Client: A proline sits in a loop between two serines on my target, primosomal replication protein N from Betaproteobacteria. I have a nanobody designed to cover it.

The target is: MSTNKVDLFATITAKEVLRYSPSGMPVLKFSVEHGSEQMEAKNQRRVMLNLDCVVLGDKAVELDQIEVGQTLSLCGFLMNKGVRSKWPVFNVQGFDKN

The starting nanobody is: EVKLVESGGGLVQPGGSLRLSCAASGSDFGYIEDGWYRQTPGKQRDLVADIFVNDLTNYGDSVKGRFTISRDNTKNTVYLQMNSLKPEDTAVYYCYGFDFDLDAYWGQGTQVTVSS

In silico complex, binder last:
Amino acid sequence: MSTNKVDLFATITAKEVLRYSPSGMPVLKFSVEHGSEQMEAKNQRRVMLNLDCVVLGDKAVELDQIEVGQTLSLCGFLMNKGVRSKWPVFNVQGFDKN
Amino acid sequence: EVKLVESGGGLVQPGGSLRLSCAASGSDFGYIEDGWYRQTPGKQRDLVADIFVNDLTNYGDSVKGRFTISRDNTKNTVYLQMNSLKPEDTAVYYCYGFDFDLDAYWGQGTQVTVSS
């Protein structure tokens, strides 16, 4: 099996309203911004990333209580959004403050 | 436009098995949540099983241990394996998908009848 695991240090830039799926699973969509310095072919490069995220279950309820502007360590996996977009979404499975 | 098409329903004897399939057309990949509900005449729809984007599954109490939900993202298809079927499993079975825009899609349903 190939690995699809992402660890990302990022700041929440926007949150949508906490919603519930037809089966009652809590779902929270939010956006983050990541900035870092990376070495690429001997050159230091500033990297900025804006990324759409979704989190499910108890972690969605927990993250709903965290203010926009907070920085988190996020873990999860990437996939394409549904039929309306081929852009990636970060499916967050866990997070820690700072 | 997303369309959900169910197949695999029918008449089966008690103790038998059926495998339901739900194929999504007009979609390139899966949903936050896919699942199956069933409805008997005069009753509300009951959750049978669901599977989430993180592969978490849930089952209704009356089907735990007998039914198994699975998903093949390469075929954009969700399956419900129904074993040890009982007359009380007789119902119209509806599949659904819940996408990343938080829109729900429902199939038209497939009849499952468990009778001697």
């Amino acid at each position: 099996m190939s690995t699809n695991k992402v660890d990302l240090f990022a700041t929440i830039t926007a949150k949508e309203v906490l919603r519930y799926s037809p089966s009652g699973m809590p779902v929270l969509k939010f956006s983050v911004e990541h900035g870092s310095e990376q070495m690429e072919a001997k050159n230091q490069r500033r990297v900025m990333l804006n990324l759409d995220c979704v989190v499910l279950g108890d972690k969605a309820v927990e993250l709903d209580q965290i203010e926009v502007g907070q920085t988190l360590s996020l873990c999860g996996f990437l996939m394409n959004k549904g039929v309306r977009s081929k852009w990636p979404v970060f499916n967050v499975q866990g997070f820690d403050k700072n | 436009e997303v369309k959900l098409v169910e197949s695999g329903g029918g008449l089966v004897q008690p103790g038998g098995s059926l495998r339901l399939s739900c194929a999504a057309s007009g979609s390139d990949f899966g949903y936050i949540e896919d699942g199956w509900y069933r409805q008997t005449p005069g009753k509300q729809r009951d959750l049978v099983a669901d599977i989430f984007v993180n592969d978490l599954t849930n089952y209704g109490d009356s089907v735990k241990g007998r039914f198994t939900i699975s998903r093949d993202n390469t075929k954009n298809t969700v399956y419900l394996q129904m074993n040890s079927l009982k007359p009380e499993d007789t119902a119209v079975y509806y599949c659904y998908g819940f996408d990343f825009d938080l829109d729900a899609y429902w199939g038209q349903g497939t009849q499952v009848t468990v009778s001697s």

Consultant: Every structure and outcome here is a computed prediction, with no experiment behind it. Numbering runs sequentially along each chain, without an antibody scheme. Substitutions are always in the nanobody, and the residues they touch belong to the target.

Client: What about glutamate in place of Asp28, which grazes Val83, with tryptophan in place of Phe98, which rests on Ser21 and Pro22?

Consultant: The modelled interface deteriorates. No reliable binding arrangement emerges, so there are no contacts to show which substitution is responsible.

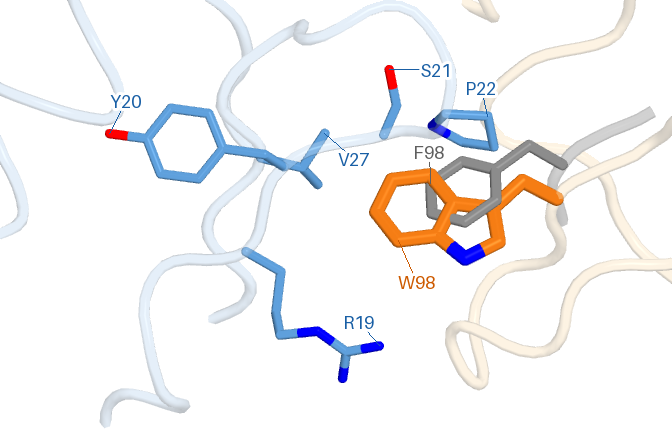
Tryptophan in place of Phe98 near target Ser21 and Pro22, with the old side chain gray, the new one orange and target residues blue. Here and below, any dashes link polar atoms that lie close in one sampled model; the discussion ignores those that don't recur across predictions.

Client: Suppose tryptophan goes in place of both Phe98 and Phe100 in CDR3. Phe100 touches Val54, Met79, Lys81 and Val89, and its backbone hydrogen-bonds to Lys29.

Consultant: That is predicted to destabilize the complex. Again the nanobody's placement is uncertain. The larger rings may be hard to accommodate in this starting design.

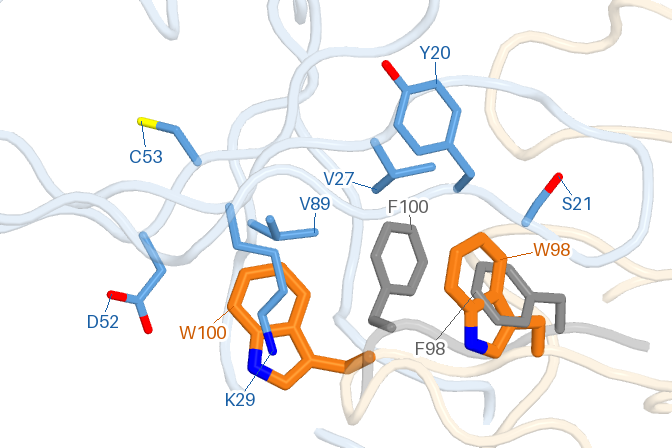
Tryptophans in place of Phe98 and Phe100, with target Ser21, Val27, Lys29 and Val89.

Client: Next is tryptophan in place of Phe100, aspartate in place of Phe29 and phenylalanine in place of Tyr31. Phe29 brushes Lys81 and Gly82, while Tyr31 has no lasting contact.

Consultant: The modelled interface improves, and this variant becomes the current lead. Trp100 keeps the backbone bond and most of the packing, loses Met79, and hydrogen-bonds to the Lys81 backbone, something a phenyl ring cannot do. Asp29 settles against Lys81, whose positive charge may suit it, and Phe31 stays uninvolved. The credit belongs to the set.

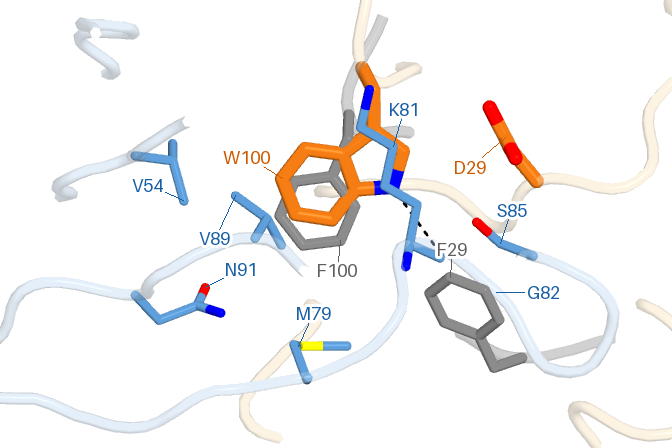
Tryptophan in place of Phe100 and aspartate in place of Phe29, with target Val54, Lys81 and Val89.

Client: How about aspartate in place of Glu33, arginine in place of Phe52 and phenylalanine in place of Tyr96? Glu33 hydrogen-bonds to Ser21 and Ser23, Phe52 lies on Met25, and Tyr96 meets Pro22.

Consultant: The modelled interface is essentially unchanged, so the current lead stays. Asp33 still bonds to both serines, Arg52 lies along Met25, and Phe96 covers Pro22 and Ser23. Each seems able to do its predecessor's main job.

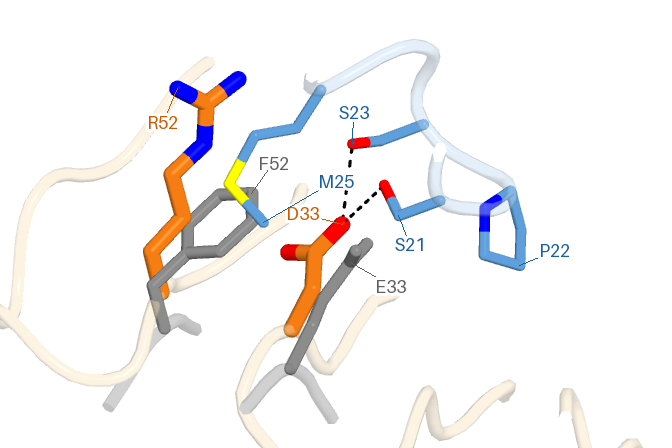
Aspartate in place of Glu33 and arginine in place of Phe52, with target Ser21, Ser23 and Met25.

Client: And leucine in place of Val53, with tyrosine in place of Leu102? Val53 touches Met79. Leu102 leans on Arg19 and Lys29, with a backbone hydrogen bond to Arg19.

Consultant: This is predicted to leave stability about where it is, and neither is kept. Leu53 adds Asn91, while Tyr102 adds Val27 and a hydrogen bond to the Lys29 backbone. The Arg19 bond disappears, as does the one from the nanobody's Glu33 to the Ser23 backbone, so gains and losses may cancel.

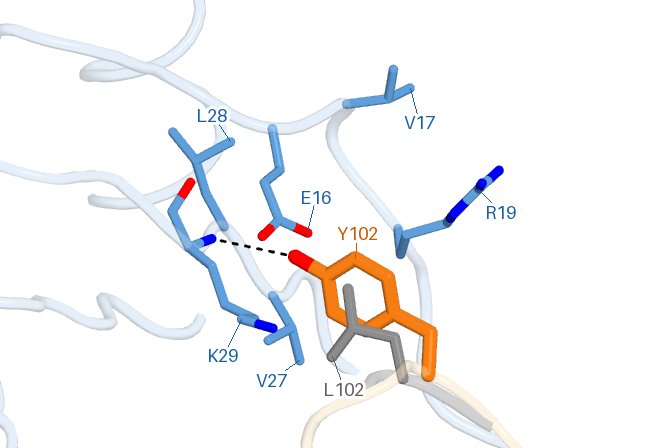
Tyrosine in place of Leu102, with target Arg19, Val27 and Lys29.

Client: What if leucine in place of Val53 comes with serine in place of Leu102, at those same contacts?

Consultant: Then the modelled interface deteriorates. Leu53 stays on Met79, but Ser102 touches only Arg19, without the backbone bond. Since the previous variant also has Leu53, the difference points to serine, probably too short to span the long arginine and lysine side chains.

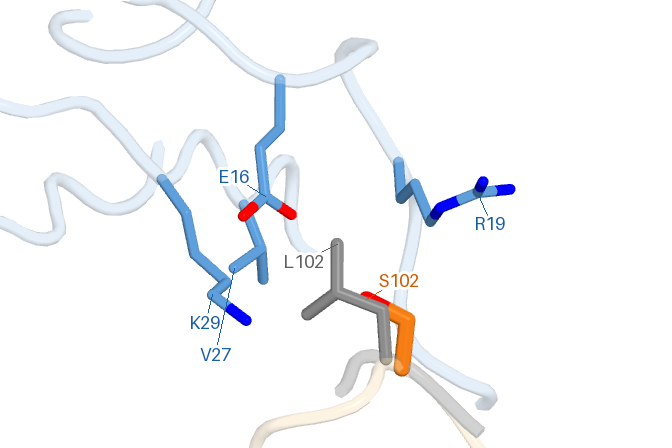
Serine in place of Leu102, with target Arg19 and Lys29.

Client: Consider glutamate in place of Asp29, which sits against Lys81, and aspartate in place of Phe98, over Ser21 and Pro22.

Consultant: The pair is predicted to destabilize the complex severely, leaving no dependable docked structure. I suspect the cost of putting a charge against proline's nonpolar ring, though the longer acid at 29 could contribute.

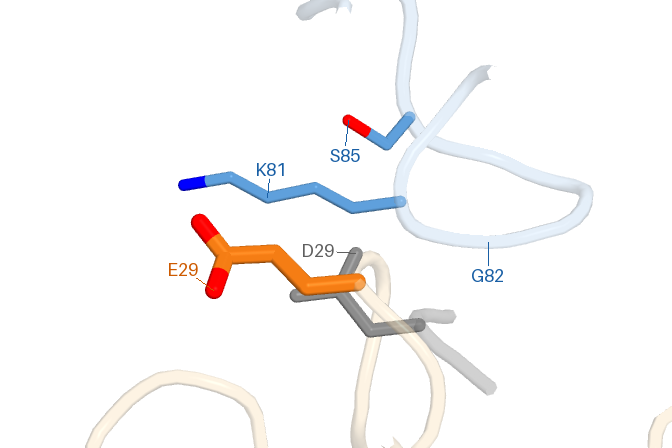
Glutamate in place of Asp29, with target Lys81, Gly82 and Ser85.

Client: What happens with glutamine in place of Glu33 and leucine in place of Val53? The old residues engage the two serines and Met79, respectively.

Consultant: The modelled interface deteriorates. Gln33 bonds to both serines but loses the Ser23 backbone, while Leu53 touches Phe77 as well as Met79. A carboxylate may accept this cluster of hydrogen bonds better than an amide, although the leucine cannot be excluded as a cause.

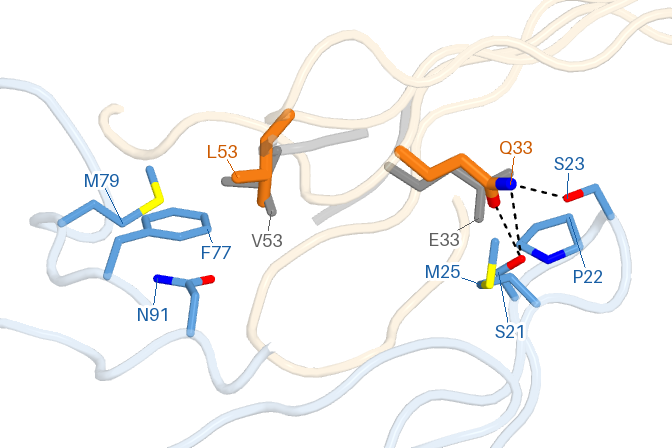
Glutamine in place of Glu33 and leucine in place of Val53, with target Ser21, Ser23, Phe77 and Met79.

Client: Take leucine in place of Phe98 alone, at its contact with Ser21 and Pro22.

Consultant: It is predicted to destabilize the complex. Leu98 touches the same residues. Elsewhere in the nanobody, Asp101 gains a salt bridge to Lys29 and Glu33 loses its bond to the Ser23 backbone. Aromatic faces stack well on proline, which may be what leucine lacks.

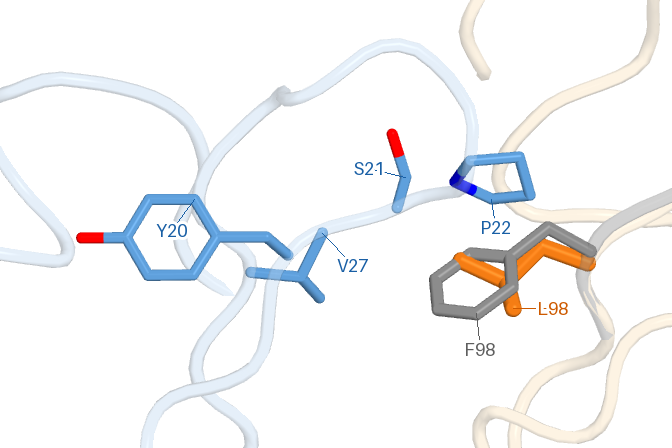
Leucine in place of Phe98, with target Ser21 and Pro22.

Client: Now leucine in place of Tyr96 and tryptophan in place of Phe98. Both old rings touch Pro22, and Phe98 also meets Ser21.

Consultant: Here the modelled interface improves, making this the current lead. Leu96 holds Pro22, while Trp98 spreads across Tyr20, Ser21, Pro22 and Val27. The nanobody's Tyr37 shifts its backbone partner from Pro22 to Ser23, and Asp29 gains a backbone bond to Gly82. Perhaps leucine makes room for tryptophan, since the earlier Trp98 variants retain Tyr96, but they differ elsewhere too.

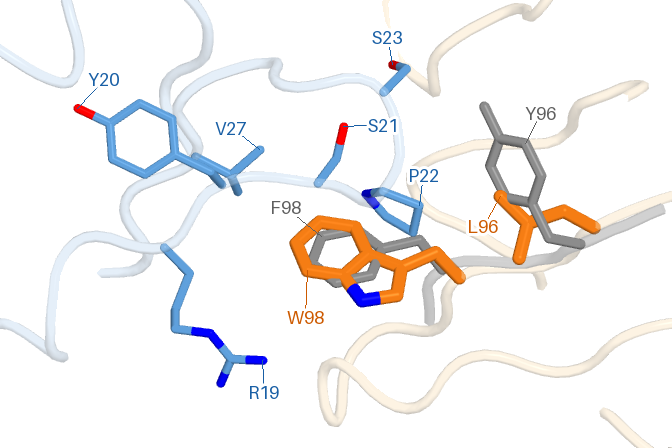
Leucine in place of Tyr96 and tryptophan in place of Phe98, with target Tyr20, Ser21, Pro22 and Val27.

Client: What of proline in place of Ile32, tryptophan in place of Phe52 and glycine in place of Asn54? Ile32 touches Val27, Phe52 covers Ser21, Met25 and Leu56, and Asn54 meets Phe77.

Consultant: The modelled interface deteriorates sharply, and no trustworthy arrangement remains. Proline restricts a backbone, glycine loosens it and tryptophan adds bulk, so any of them might disturb CDR1 or CDR2.

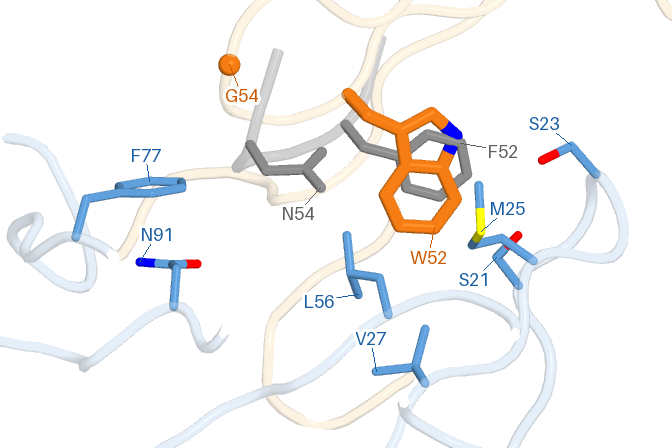
Tryptophan in place of Phe52 and glycine in place of Asn54, with target Met25, Leu56 and Phe77.

Client: Another variant has leucine in place of Ile32, and phenylalanine in place of both Val53 and Asn54. These currently touch Val27, Met79 and Phe77, in that order.

Consultant: It is predicted to destabilize the complex greatly. Leu32 loses steady contact, both new rings lie on Met79, and the nanobody's Asp29 loses a hydrogen bond to Ser85. Crowding around the methionine is plausible, but so is the loss of isoleucine's fit against Val27.

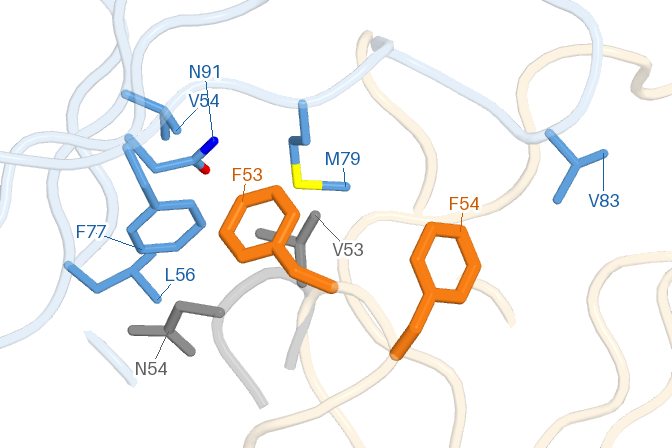
Phenylalanines in place of Val53 and Asn54, with target Phe77 and Met79.

Client: How does tyrosine in place of Gly30 fare with leucine in place of Asp50? Gly30 only skims Lys81 and Gly82, and Asp50 hydrogen-bonds to Ser23.

Consultant: The modelled interface deteriorates markedly. Tyr30 reaches Met79, Lys81, Gly82 and Val83, but neighbouring Asp29 loses its bonds to Gly82 and Ser85. Leu50 touches Ser23 with a side chain unable to hydrogen-bond. The added packing apparently cannot repay the polar losses.

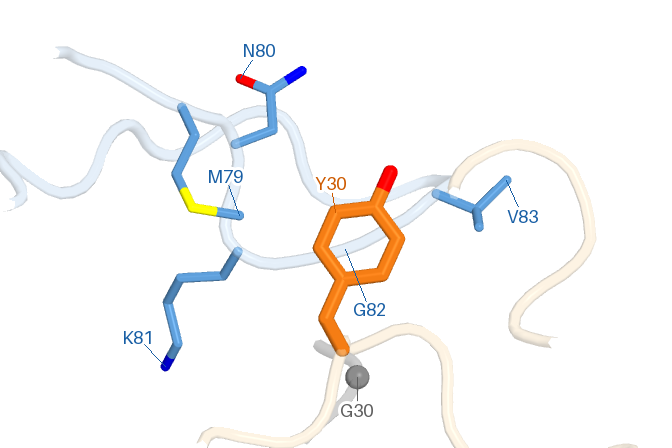
Tyrosine in place of Gly30, with target Met79, Lys81, Gly82 and Val83.

Client: What about tyrosine in place of Leu102 by itself? In the current lead, that leucine touches just Arg19.

Consultant: This is predicted to stabilize the complex, and it becomes the current lead. Tyr102 lies against Arg19 and Lys29 and hydrogen-bonds to Glu16. A ring probably suits the basic side chains, while its hydroxyl serves the acid. Its earlier neutral showing comes with Leu53 and a different lead, so context seems to matter.

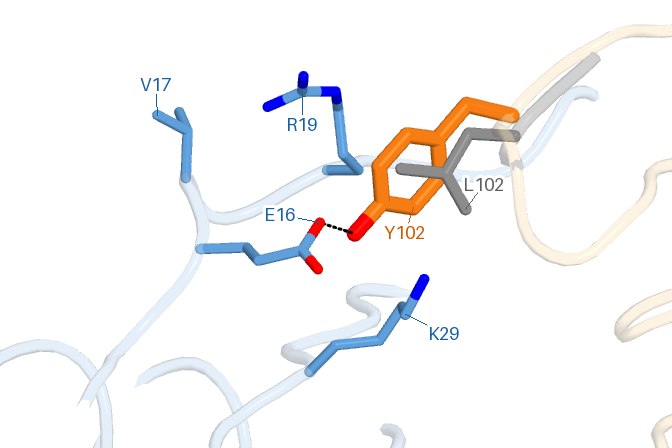
Tyrosine in place of Leu102, with target Glu16, Arg19 and Lys29.

Client: And serine in place of Trp100? The tryptophan nestles among Lys29, Val54, Lys81 and Val89, with its backbone bonded to Lys29.

Consultant: The modelled interface deteriorates. The backbone bond survives but the packing vanishes, and the nanobody's Asp29 lets go of Gly82 and Ser85. The large ring likely fills this patch and helps steady CDR1.

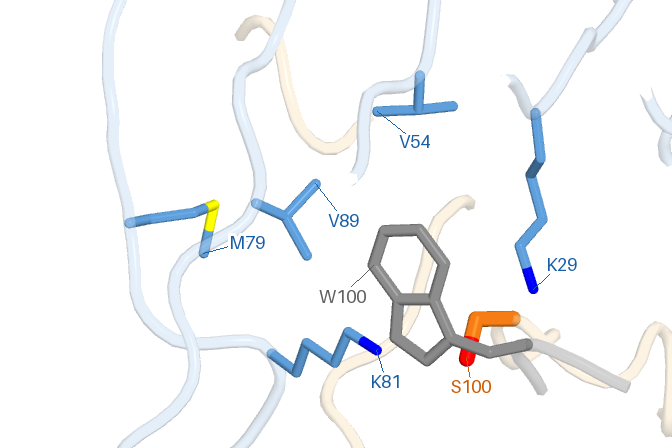
Serine in place of Trp100, with target Lys29, Val54, Lys81 and Val89.

Client: Suppose aspartate goes in place of Phe52, on Ser21, Met25 and Leu56, and glutamate in place of Tyr102, which engages Glu16, Arg19 and Lys29.

Consultant: That is predicted to destabilize the complex substantially. Glu102 forms salt bridges with Arg19 and Lys29 but sits close to the like-charged Glu16. Asp52 puts a charge against nonpolar Met25 and Leu56. Either mismatch could outweigh the bridges.

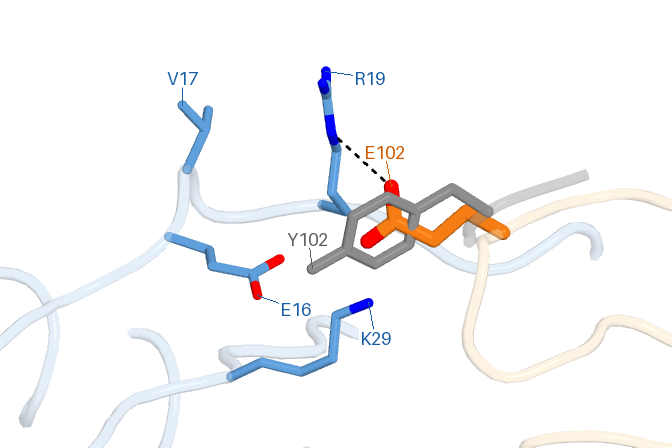
Glutamate in place of Tyr102, with target Glu16, Arg19 and Lys29.

Client: What does valine in place of Leu96 do at the Pro22 contact?

Consultant: With it, the modelled interface deteriorates. Val96 scarcely reaches Pro22, and the nanobody's Glu33 loses its bond to the Ser23 backbone. Valine is probably too short, as leucine, phenylalanine and tyrosine all make the contact.

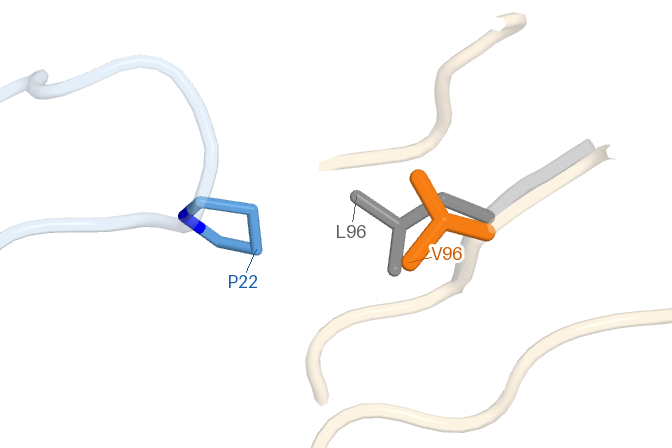
Valine in place of Leu96, with target Pro22.

Client: Which design is best overall?

Consultant: The current lead, carrying Asp29, Phe31, Leu96, Trp98, Trp100 and Tyr102. Its modelled interface improves greatly on the start and is predicted with confidence.

Its sequence is: EVKLVESGGGLVQPGGSLRLSCAASGSDDGFIEDGWYRQTPGKQRDLVADIFVNDLTNYGDSVKGRFTISRDNTKNTVYLQMNSLKPEDTAVYYCLGWDWDYDAYWGQGTQVTVSS

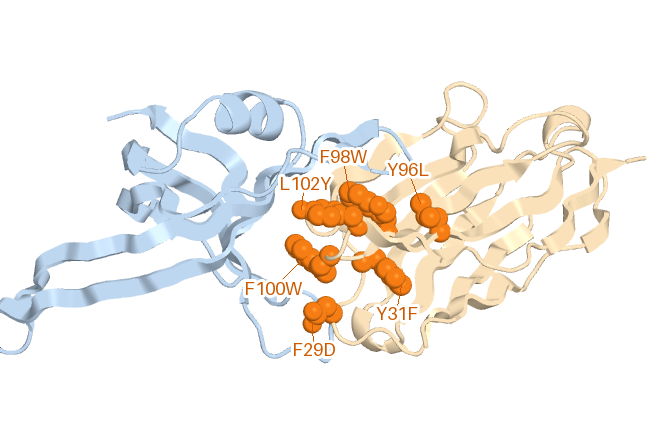
The final complex, with the target pale blue, the nanobody pale orange and side chains that differ from the start as orange spheres.

Client: So what does this target want from a binder?

Consultant: The predictions favor covering the target's Pro22 with an aromatic at nanobody position 98 and a side chain of sufficient reach at 96, best seen as tryptophan beside leucine. They favor a large ring at 100 against the target's Val54, Lys81 and Val89, and tyrosine at 102 across its Glu16, Arg19 and Lys29.

Around that core, the best design offers acids at 33 and 50 to the target's Ser21 and Ser23, and Asp29 to the target loop from Lys81 to Ser85. The nanobody's Ile32, Phe52 and Val53 supply nonpolar contact with Val27, Met25 and Met79, respectively.

The predictions argue against shrinking 96 to valine, 98 to leucine, or 100 or 102 to serine. Less certainly, because those substitutions come in combinations, they disfavor acids at 52, 98 and 102, added bulk at 30, 53 and 54, and giving up the acids that face the serines.